Mutations in a minibinder designed against 4-hydroxybenzoyl-CoA thioesterase

The target was 4-hydroxybenzoyl-CoA thioesterase from Variovorax. The site comprised an exposed strand edge, a neighbouring helix and a loop near the C terminus. All structures and outcomes were computed, and none was measured experimentally.

Target sequence: MNVEIGFKHCDPAGIVFYPRYAEMVNDVVEHWFKHGLGVDFDCLHRVRRIAIPTVKLNCEFRAPSRLSEILIASLKVVAAGRSSLALRVDFEGQDEQPRVEVEVKLVFVAMETMRPMEIPADLRQSMQAY

Starting 68-residue binder: GKKIIEVRIEFKDDGKPFFVEATLYEDENGRKTLDIYYYSEDDRLKFPQDFDKYLEKVLKKLEEALKN

A model of the two together, with the target as the first chain:
């Protein structure tokens, strides 16, 4: 997934401001559900009544990124428990240099109870390719 | 690592409080790490109704603290 750095991501010096990466990770994960797993968040929330809160996010900043750069975001499934999903998201420059390395933990939650639920079987199967 | 800044937001929804904590660390090599963690002191099995907004709120508070 390509991520173009715009003004909204940057501090006055044109360098990506650290908190913006957390928001960018959410965009990458949403994109992955839609295009990787075949289920977008609107379908999950409105139709399937499933919420996927992020319960842990750890970003390690390897190198700065600047306005107008295009970063390459990659995603791997590290582990899938009963209700939890651990992902690795890496942002690289066009030179394949690491910029930000991210660990994400999500929990599948039934919106009717707001309690953890088992990862749906179709999603669990689709995740195996990642 | 050395803690550079830490912000914490409390949410109250249907009973027990929940917290979101964001911490920026600097390790011995000068590398920075941002850690964001969602938790409850009592029971972490139930999530608040507005969970979608907690990350946005904690990041905004972190942003304000960094701009001092």
């Amino acid at each position: 997934m390509n991520v173009e750095i715009g003004f909204k991501h940057c501090d006055p010096a044109g360098i990506v401001f650290y908190p913006r990466y957390a928001e960018m990770v959410n965009d990458v994960v949403e994109h992955w559900f839609k295009h990787g797993l075949g289920v977008d968040f609107d379908c999950l929330h409105r139709v399937r009544r499933i919420a996927i809160p992020t319960v842990k996010l750890n970003c390690e900043f390897r190198a700065p990124s600047r306005l107008s750069e295009i970063l390459i975001a990659s995603l791997k499934v590290v582990a899938a428990g009963r209700s939890s999903l651990a992902l690795r998201v890496d942002f690289e420059g066009q030179d394949e240099q690491p910029r930000v390395e991210v660990e994400v933990k999500l929990v599948f939650v039934a919106m009717e109870t707001m309690r953890p639920m088992e990862i749906p079987a179709d999603l669990r199967q689709s995740m195996q390719a990642y | 690592g050395k803690k550079i800044i830490e912000v914490r937001i409390e949410f109250k929804d249907d009973g027990k409080p929940f917290f979101v904590e964001a911490t920026l660390y600097e390790d011995e090599n000068g590398r920075k790490t941002l850690d964001i963690y969602y938790y409850s002191e009592d029971d972490r099995l139930k999530f608040p109704q507005d969970f979608d907004k907690y990350l946005e709120k904690v990041l905004k508070k972190l942003e304000e603290a960094l701009k001092n």

Initially, the binder's third strand paired with the target's edge, K32, L34, I36 and Y38 forming backbone hydrogen bonds with target F61, C59, L57 and V55. Binder loop residue F47 lay against target P53, V55, V107 and V109, and the binder's helix covered target F17, P19 and A22. Below, residues belong to the binder unless assigned to the target.

In trial 1, the likely effect of F to V at position 51 and D to H at position 52 was weaker predicted binding than at the start. F51 had contacted target A51, P53 and M114, whereas valine reached only the proline, suggesting it was too small for this hydrophobic patch. Position 52 made no lasting contact.

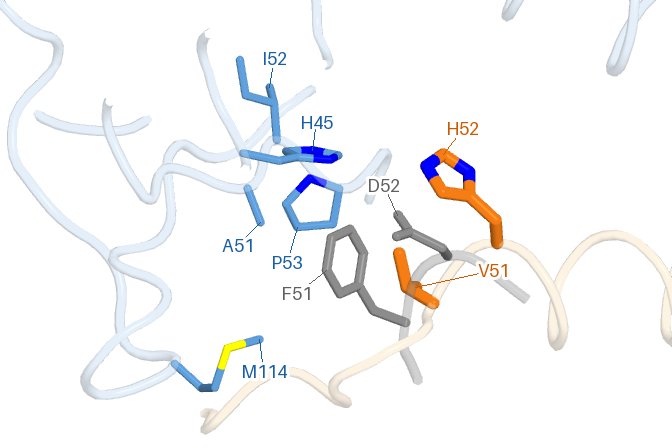
Positions 51 (F to V) and 52 (D to H) near target A51, P53 and M114, with old side chains gray, new ones orange and target residues blue. Throughout, dashed lines are the polar contacts of just the one model drawn; only those that persist from model to model count as bonds in the text.

Trial 2, with F to Y at position 51 and K to R at position 67, was predicted to bind more tightly than the start. Tyrosine preserved the ring's contacts, and arginine settled against target F17, which lysine had only grazed. That packing may have outweighed the like charge of target R20 nearby. Both mutations were kept.

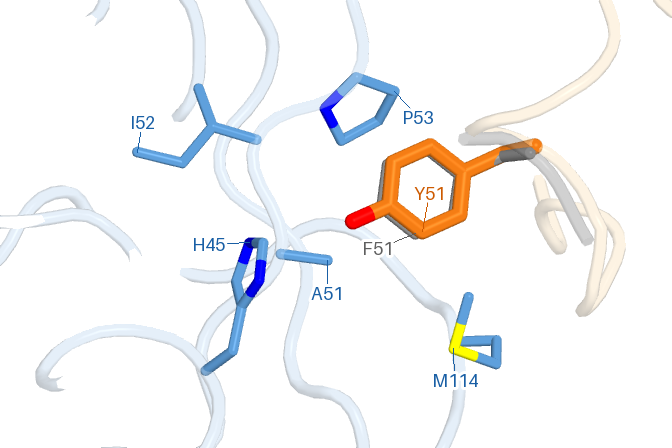
Position 51 (F to Y) near target A51, P53 and M114.

With T to S at position 33, Y to E at position 37 and Y to M at position 38, the modelled hold tightened in trial 3. S33 rested against target E60, and M38 retained the backbone bond to target V55. E37 gave up packing on target K56, though its opposite charge may have suited that lysine. All three were carried forward.

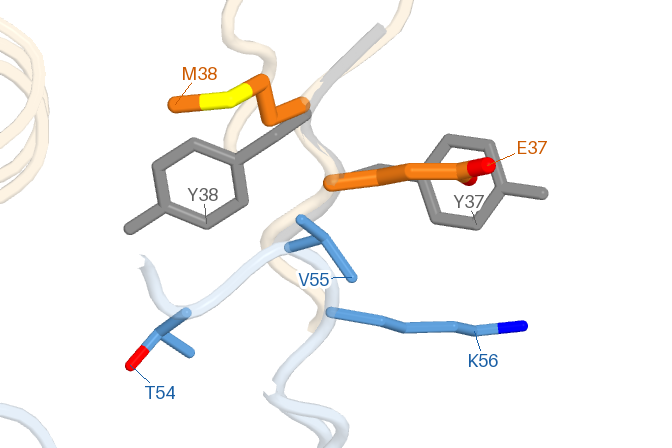
Positions 38 (Y to M) and 37 (Y to E) near target T54, V55 and K56.

Per the model, K to R at position 46 and P to L at position 48 probably impaired recognition in trial 4. L48 reached target P53, but R46 lost target R115 and the binder shifted. F47 came away from target P53 and V55, perhaps costing more than leucine added.

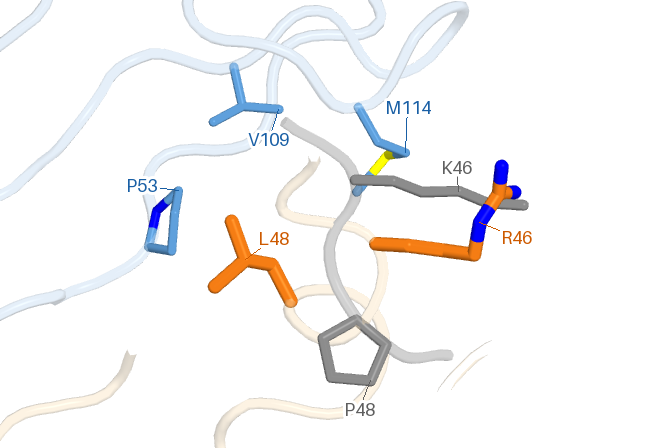
Positions 46 (K to R) and 48 (P to L) near target P53, V109 and M114, with the old binder overlaid on the new pose.

In trial 5, the predicted effect of K to M at position 46, Y to H at position 54 and R to W at position 67 was weaker binding. Methionine lost the lysine's packing against target M114 and R115, and Y51 parted from target A51 and M114. Neither H54 nor W67 offered a stable contact in exchange.

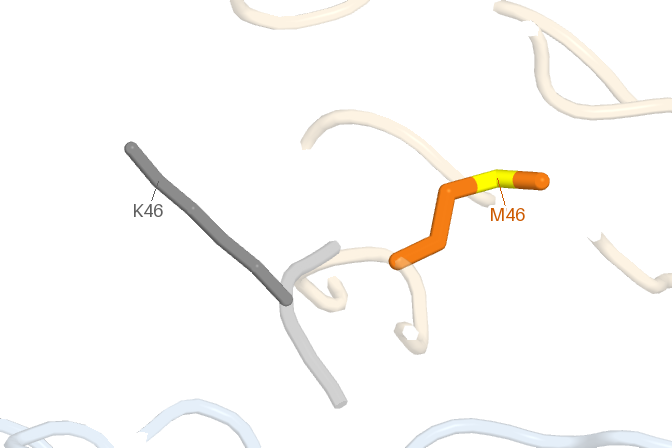
Position 46 (K to M), with the old binder overlaid on the new pose.

The trial 6 variant, L to H at position 55 and L to Y at position 59, was expected to bind less tightly than the best design so far. H55 hydrogen-bonded to the backbone of target T54, but Y59 kept only target A22 and lost target P19. Leucine may have fitted that helical surface better.

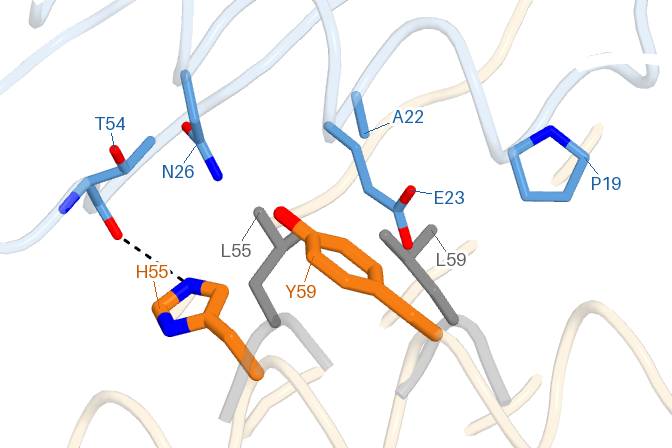
Positions 59 (L to Y) and 55 (L to H) near target P19, A22 and T54.

With L to Y at position 34, E to R at position 37 and L to V at position 55, the predicted hold loosened greatly in trial 7. Y34 added hydrogen bonds to the backbone of target Y18 and A22, yet L62 lost target P19, and V55 made no steady contact. R37 brought positive charge beside target K56. Crowding by tyrosine and charge repulsion were both plausible causes.

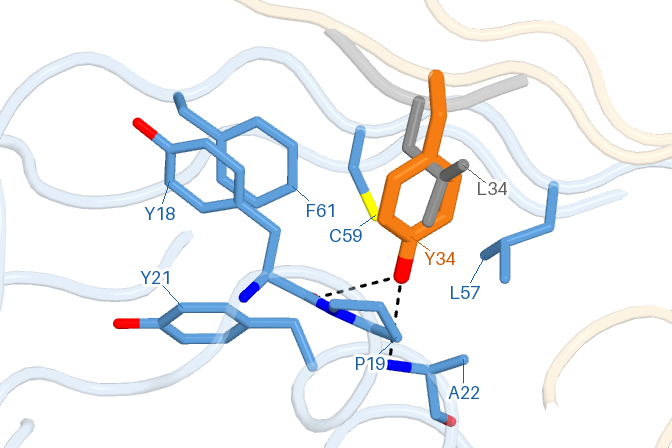
Position 34 (L to Y) near target Y18, P19, A22, C59 and F61.

According to the model, R to H at position 31 and Y to W at position 51 probably left recognition intact in trial 8. Histidine removed both packing and a like-charge pairing with target R62. Tryptophan extended to target H45, I52 and M111, while Q49 lost target M114. Gains and losses may have cancelled, and neither mutation was kept.

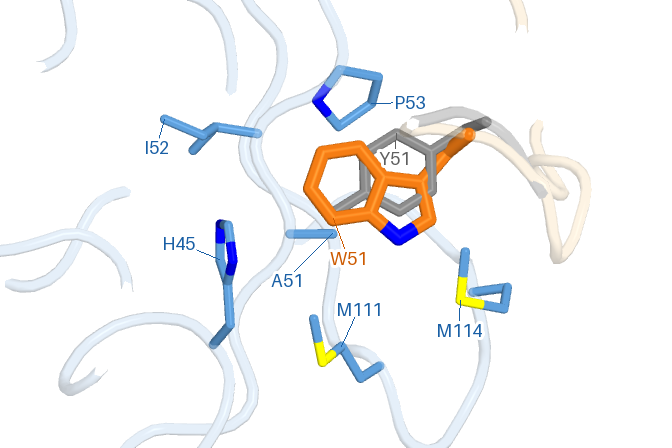
Position 51 (Y to W) near target H45, I52, P53 and M111.

In trial 9, the expected effect of L to D at position 45 and L to I at position 66 was stronger binding. Aspartate turned a marginal contact into a salt bridge with target R115 and packing on target P116. This seemed the likelier contributor, since I66 covered target F17 and P19 as leucine had. Both mutations were retained.

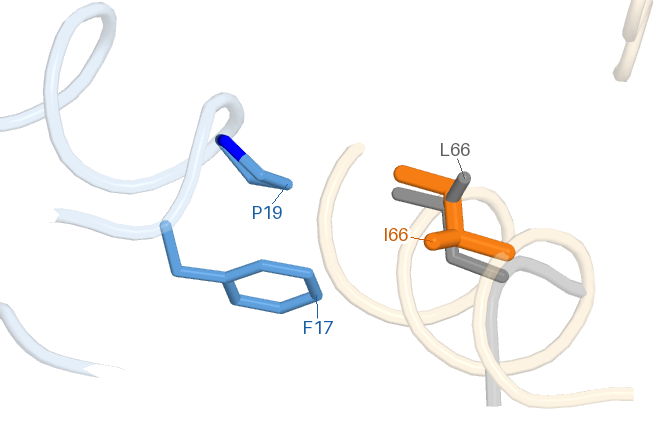
Position 66 (L to I) near target F17 and P19.

Trial 10, combining V to I at position 20, L to F at position 24 and K to L at position 53, was predicted to bind less tightly. Positions 20 and 53 stayed off the interface, while F24 met target Y18. Y51 traded target A51 and M114 for target T54, and L59 lost target P19, rearrangements that may have outweighed the aromatic contact.

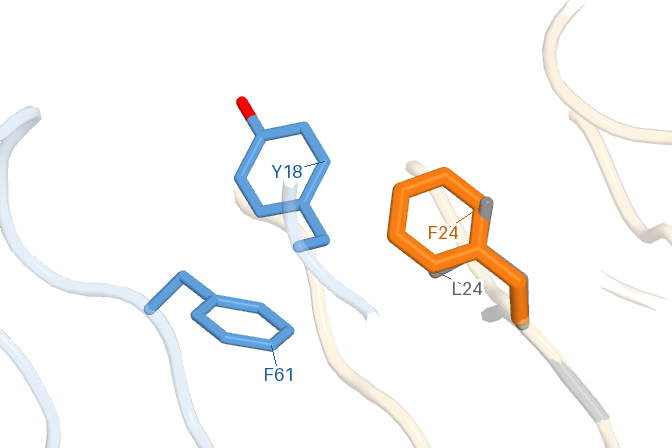
Position 24 (L to F) near target Y18 and F61.

With K to F at position 46, L to H at position 59 and R to M at position 67, the computed hold loosened in trial 11. M67 still lay against target F17, but F46 only skimmed target M114 and R115. H59 hydrogen-bonded to the backbone of target P19 while losing target A22 and E23, apparently a poor exchange.

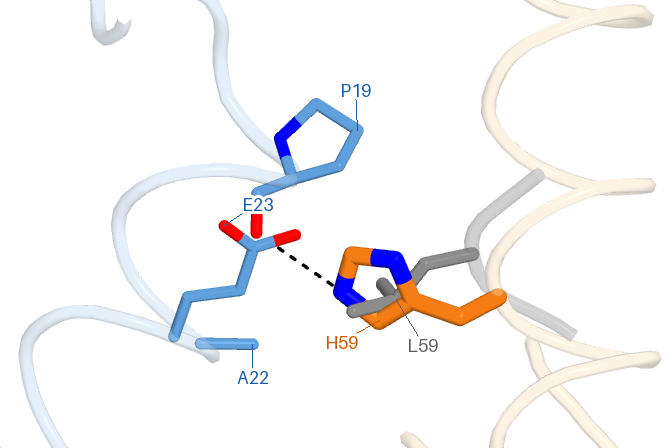
Position 59 (L to H) near target P19, A22 and E23.

Per the model, R to P at position 44, Q to R at position 49 and L to M at position 55 probably enhanced recognition in trial 12. The longer R49 stayed against target M114 and hydrogen-bonded to the backbone of target M111. P44 made no lasting contact but may have stiffened the loop, where D45 gained a backbone hydrogen bond to target R115. M55 remained peripheral. All three were kept.

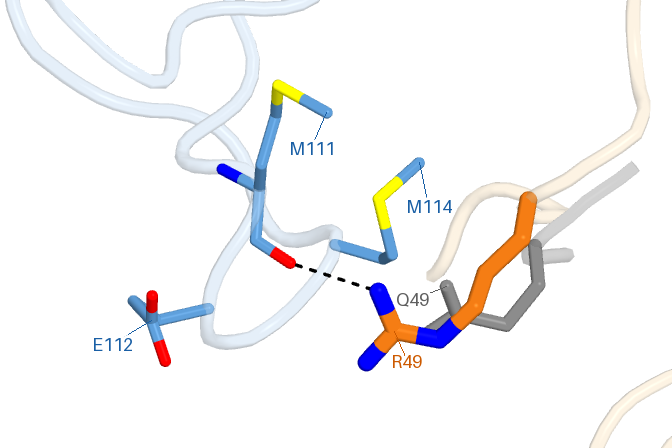
Position 49 (Q to R) near target M111, E112 and M114.

In trial 13, the predicted effect of L to E at position 34, I to Y at position 36 and E to Y at position 37 was much weaker binding. The variant could not be placed reliably, so its contacts were unknown. L34 and I36 had packed against target F61 and L57, and adding charge and bulk there may have disrupted the strand pairing.

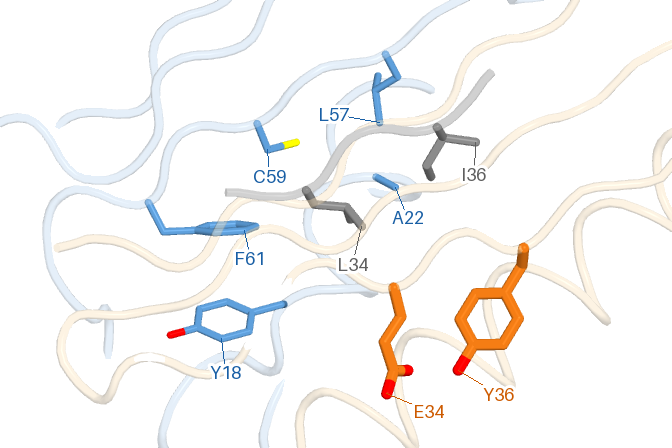
Positions 34 (L to E) and 36 (I to Y), overlaid on the earlier pose near target L57, C59 and F61.

The trial 14 variant, E to M at position 10, K to H at position 16 and I to L at position 66, was expected to bind about as well as the best design so far. Position 10 lay off the interface, and H16 removed a like charge near target R115. L66 still covered target F17 and P19, suggesting either aliphatic residue served. None was kept.

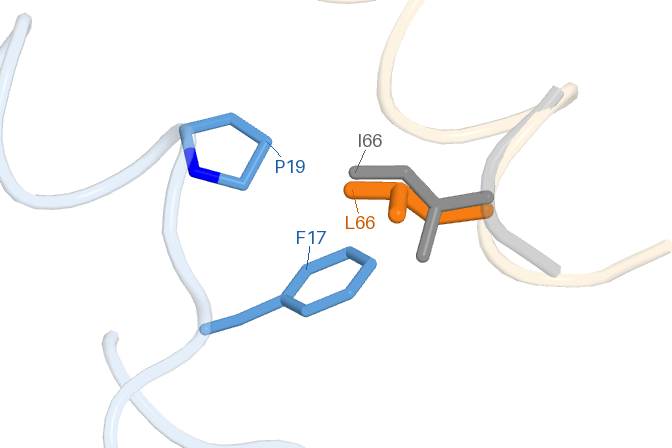
Position 66 (I to L) near target F17 and P19.

With E to F at position 37, D to L at position 45 and I to L at position 66, the modelled hold loosened in trial 15. F37 lay against target K56 and L66 preserved its contacts, but hydrogen bonds from position 45 to target R115 and from R49 to target M111 disappeared. Removing acidic residues near basic ones may also have hurt.

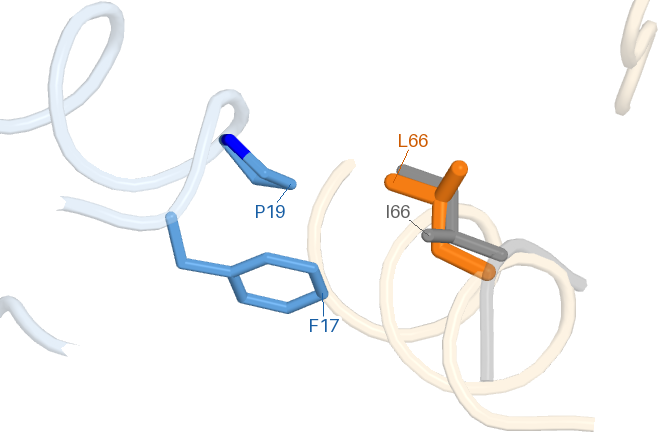
Position 66 (I to L) beside target F17 and P19.

In the model, I to V at position 9 and V to I at position 20 probably left recognition unchanged in trial 16. Neither position engaged the target before or after, consistent with conservative exchanges outside the interface. They were not carried forward.

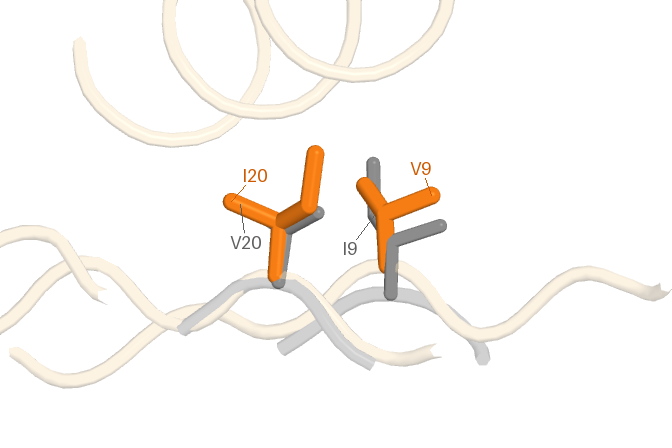
Positions 9 (I to V) and 20 (V to I).

In trial 17, the expected effect of L to F at position 24 and S to N at position 40 was weaker binding. Position 40 made no stable contact. F24 again met target Y18, while L59 and L62 lost target P19. The resemblance to trial 10 suggested that the larger ring disturbed the seating of the binder's helix.

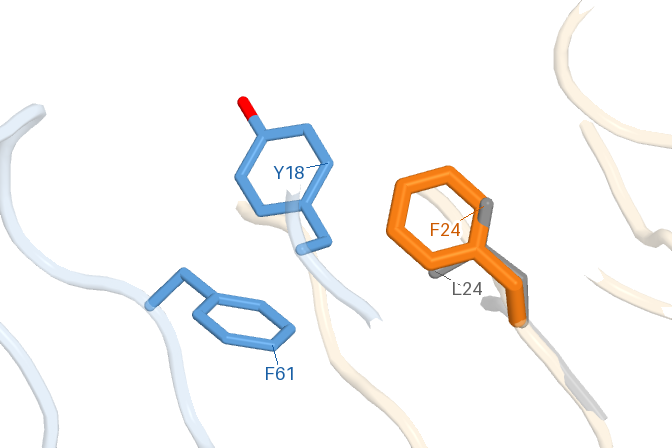
Position 24 (L to F) beside target Y18 and F61.

Trial 18, with K to R at position 32 and R to Y at position 67, was predicted to bind about as well as the best design so far. R32 reproduced the lysine's contacts with target Y18 and F61. Y67 stayed on target F17 and added a hydrogen bond to the backbone of target Y18, perhaps offset by I66 losing target F17. Neither was kept.

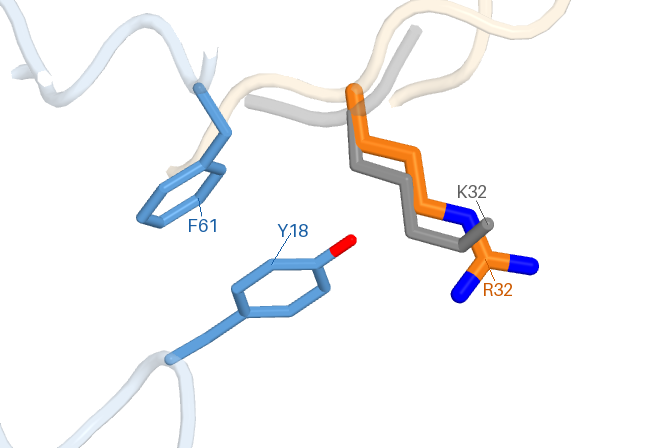
Position 32 (K to R) near target Y18 and F61.

With D to N at position 43, L to A at position 59 and E to P at position 63, the predicted hold loosened sharply in trial 19. Salt bridges from D43 to target R115 and from E63 to target R20 vanished, although D45 took over the former. Alanine no longer reached target P19 or A22, and proline may have distorted the helix.

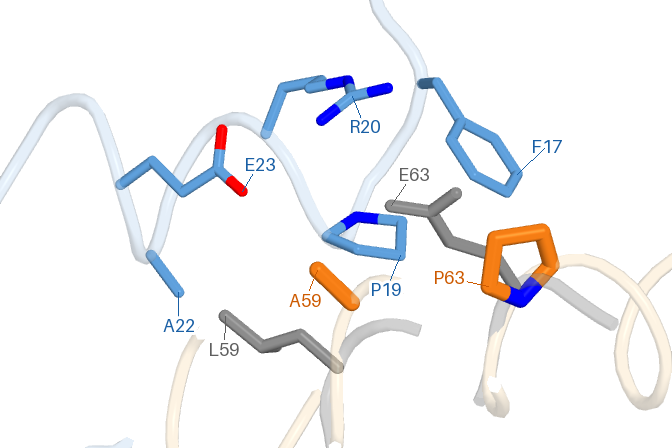
Positions 63 (E to P) and 59 (L to A) near target F17, P19, R20 and A22.

The best design overall came from trial 12. It combined the mutations of trials 2, 3, 9 and 12 and was predicted to bind far better than the start.

Final sequence: GKKIIEVRIEFKDDGKPFFVEATLYEDENGRKSLDIEMYSEDDPDKFPRDYDKYMEKVLKKLEEAIRN

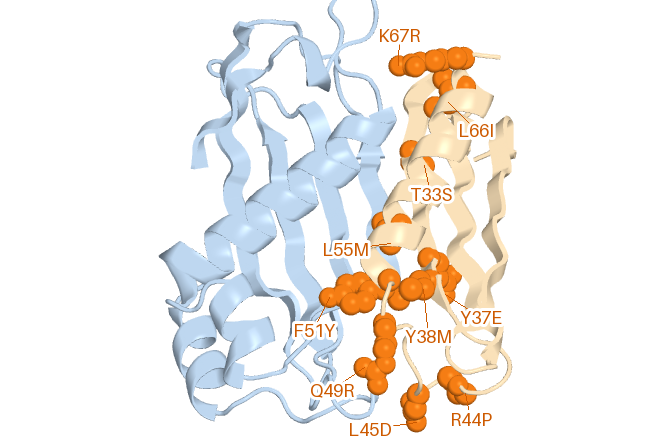
The final complex, with the target pale blue, the binder pale orange and side chains that differ from the start as orange spheres.

Because mutations always came in groups, preferences at single positions remained inferences. The predictions favored a strand paired with the target's edge through positions 32 to 38, with aliphatic L34 and I36 and an acidic residue at 37. In the loop, they favored F47 seated on its hydrophobic patch, aspartates at 43 and 45 near target R115, and K46 and R49 alongside target M114. In the helix, they favored an aromatic ring at 51, leucines at 59 and 62 over target P19, E63 paired with target R20, and isoleucine or leucine at 66 and a large side chain at 67 against target F17. They disfavored variants carrying charge or bulk at 34, an aromatic ring at 24 or 36, a small residue at 51, proline at 63, or any tested replacement of K46 or L59.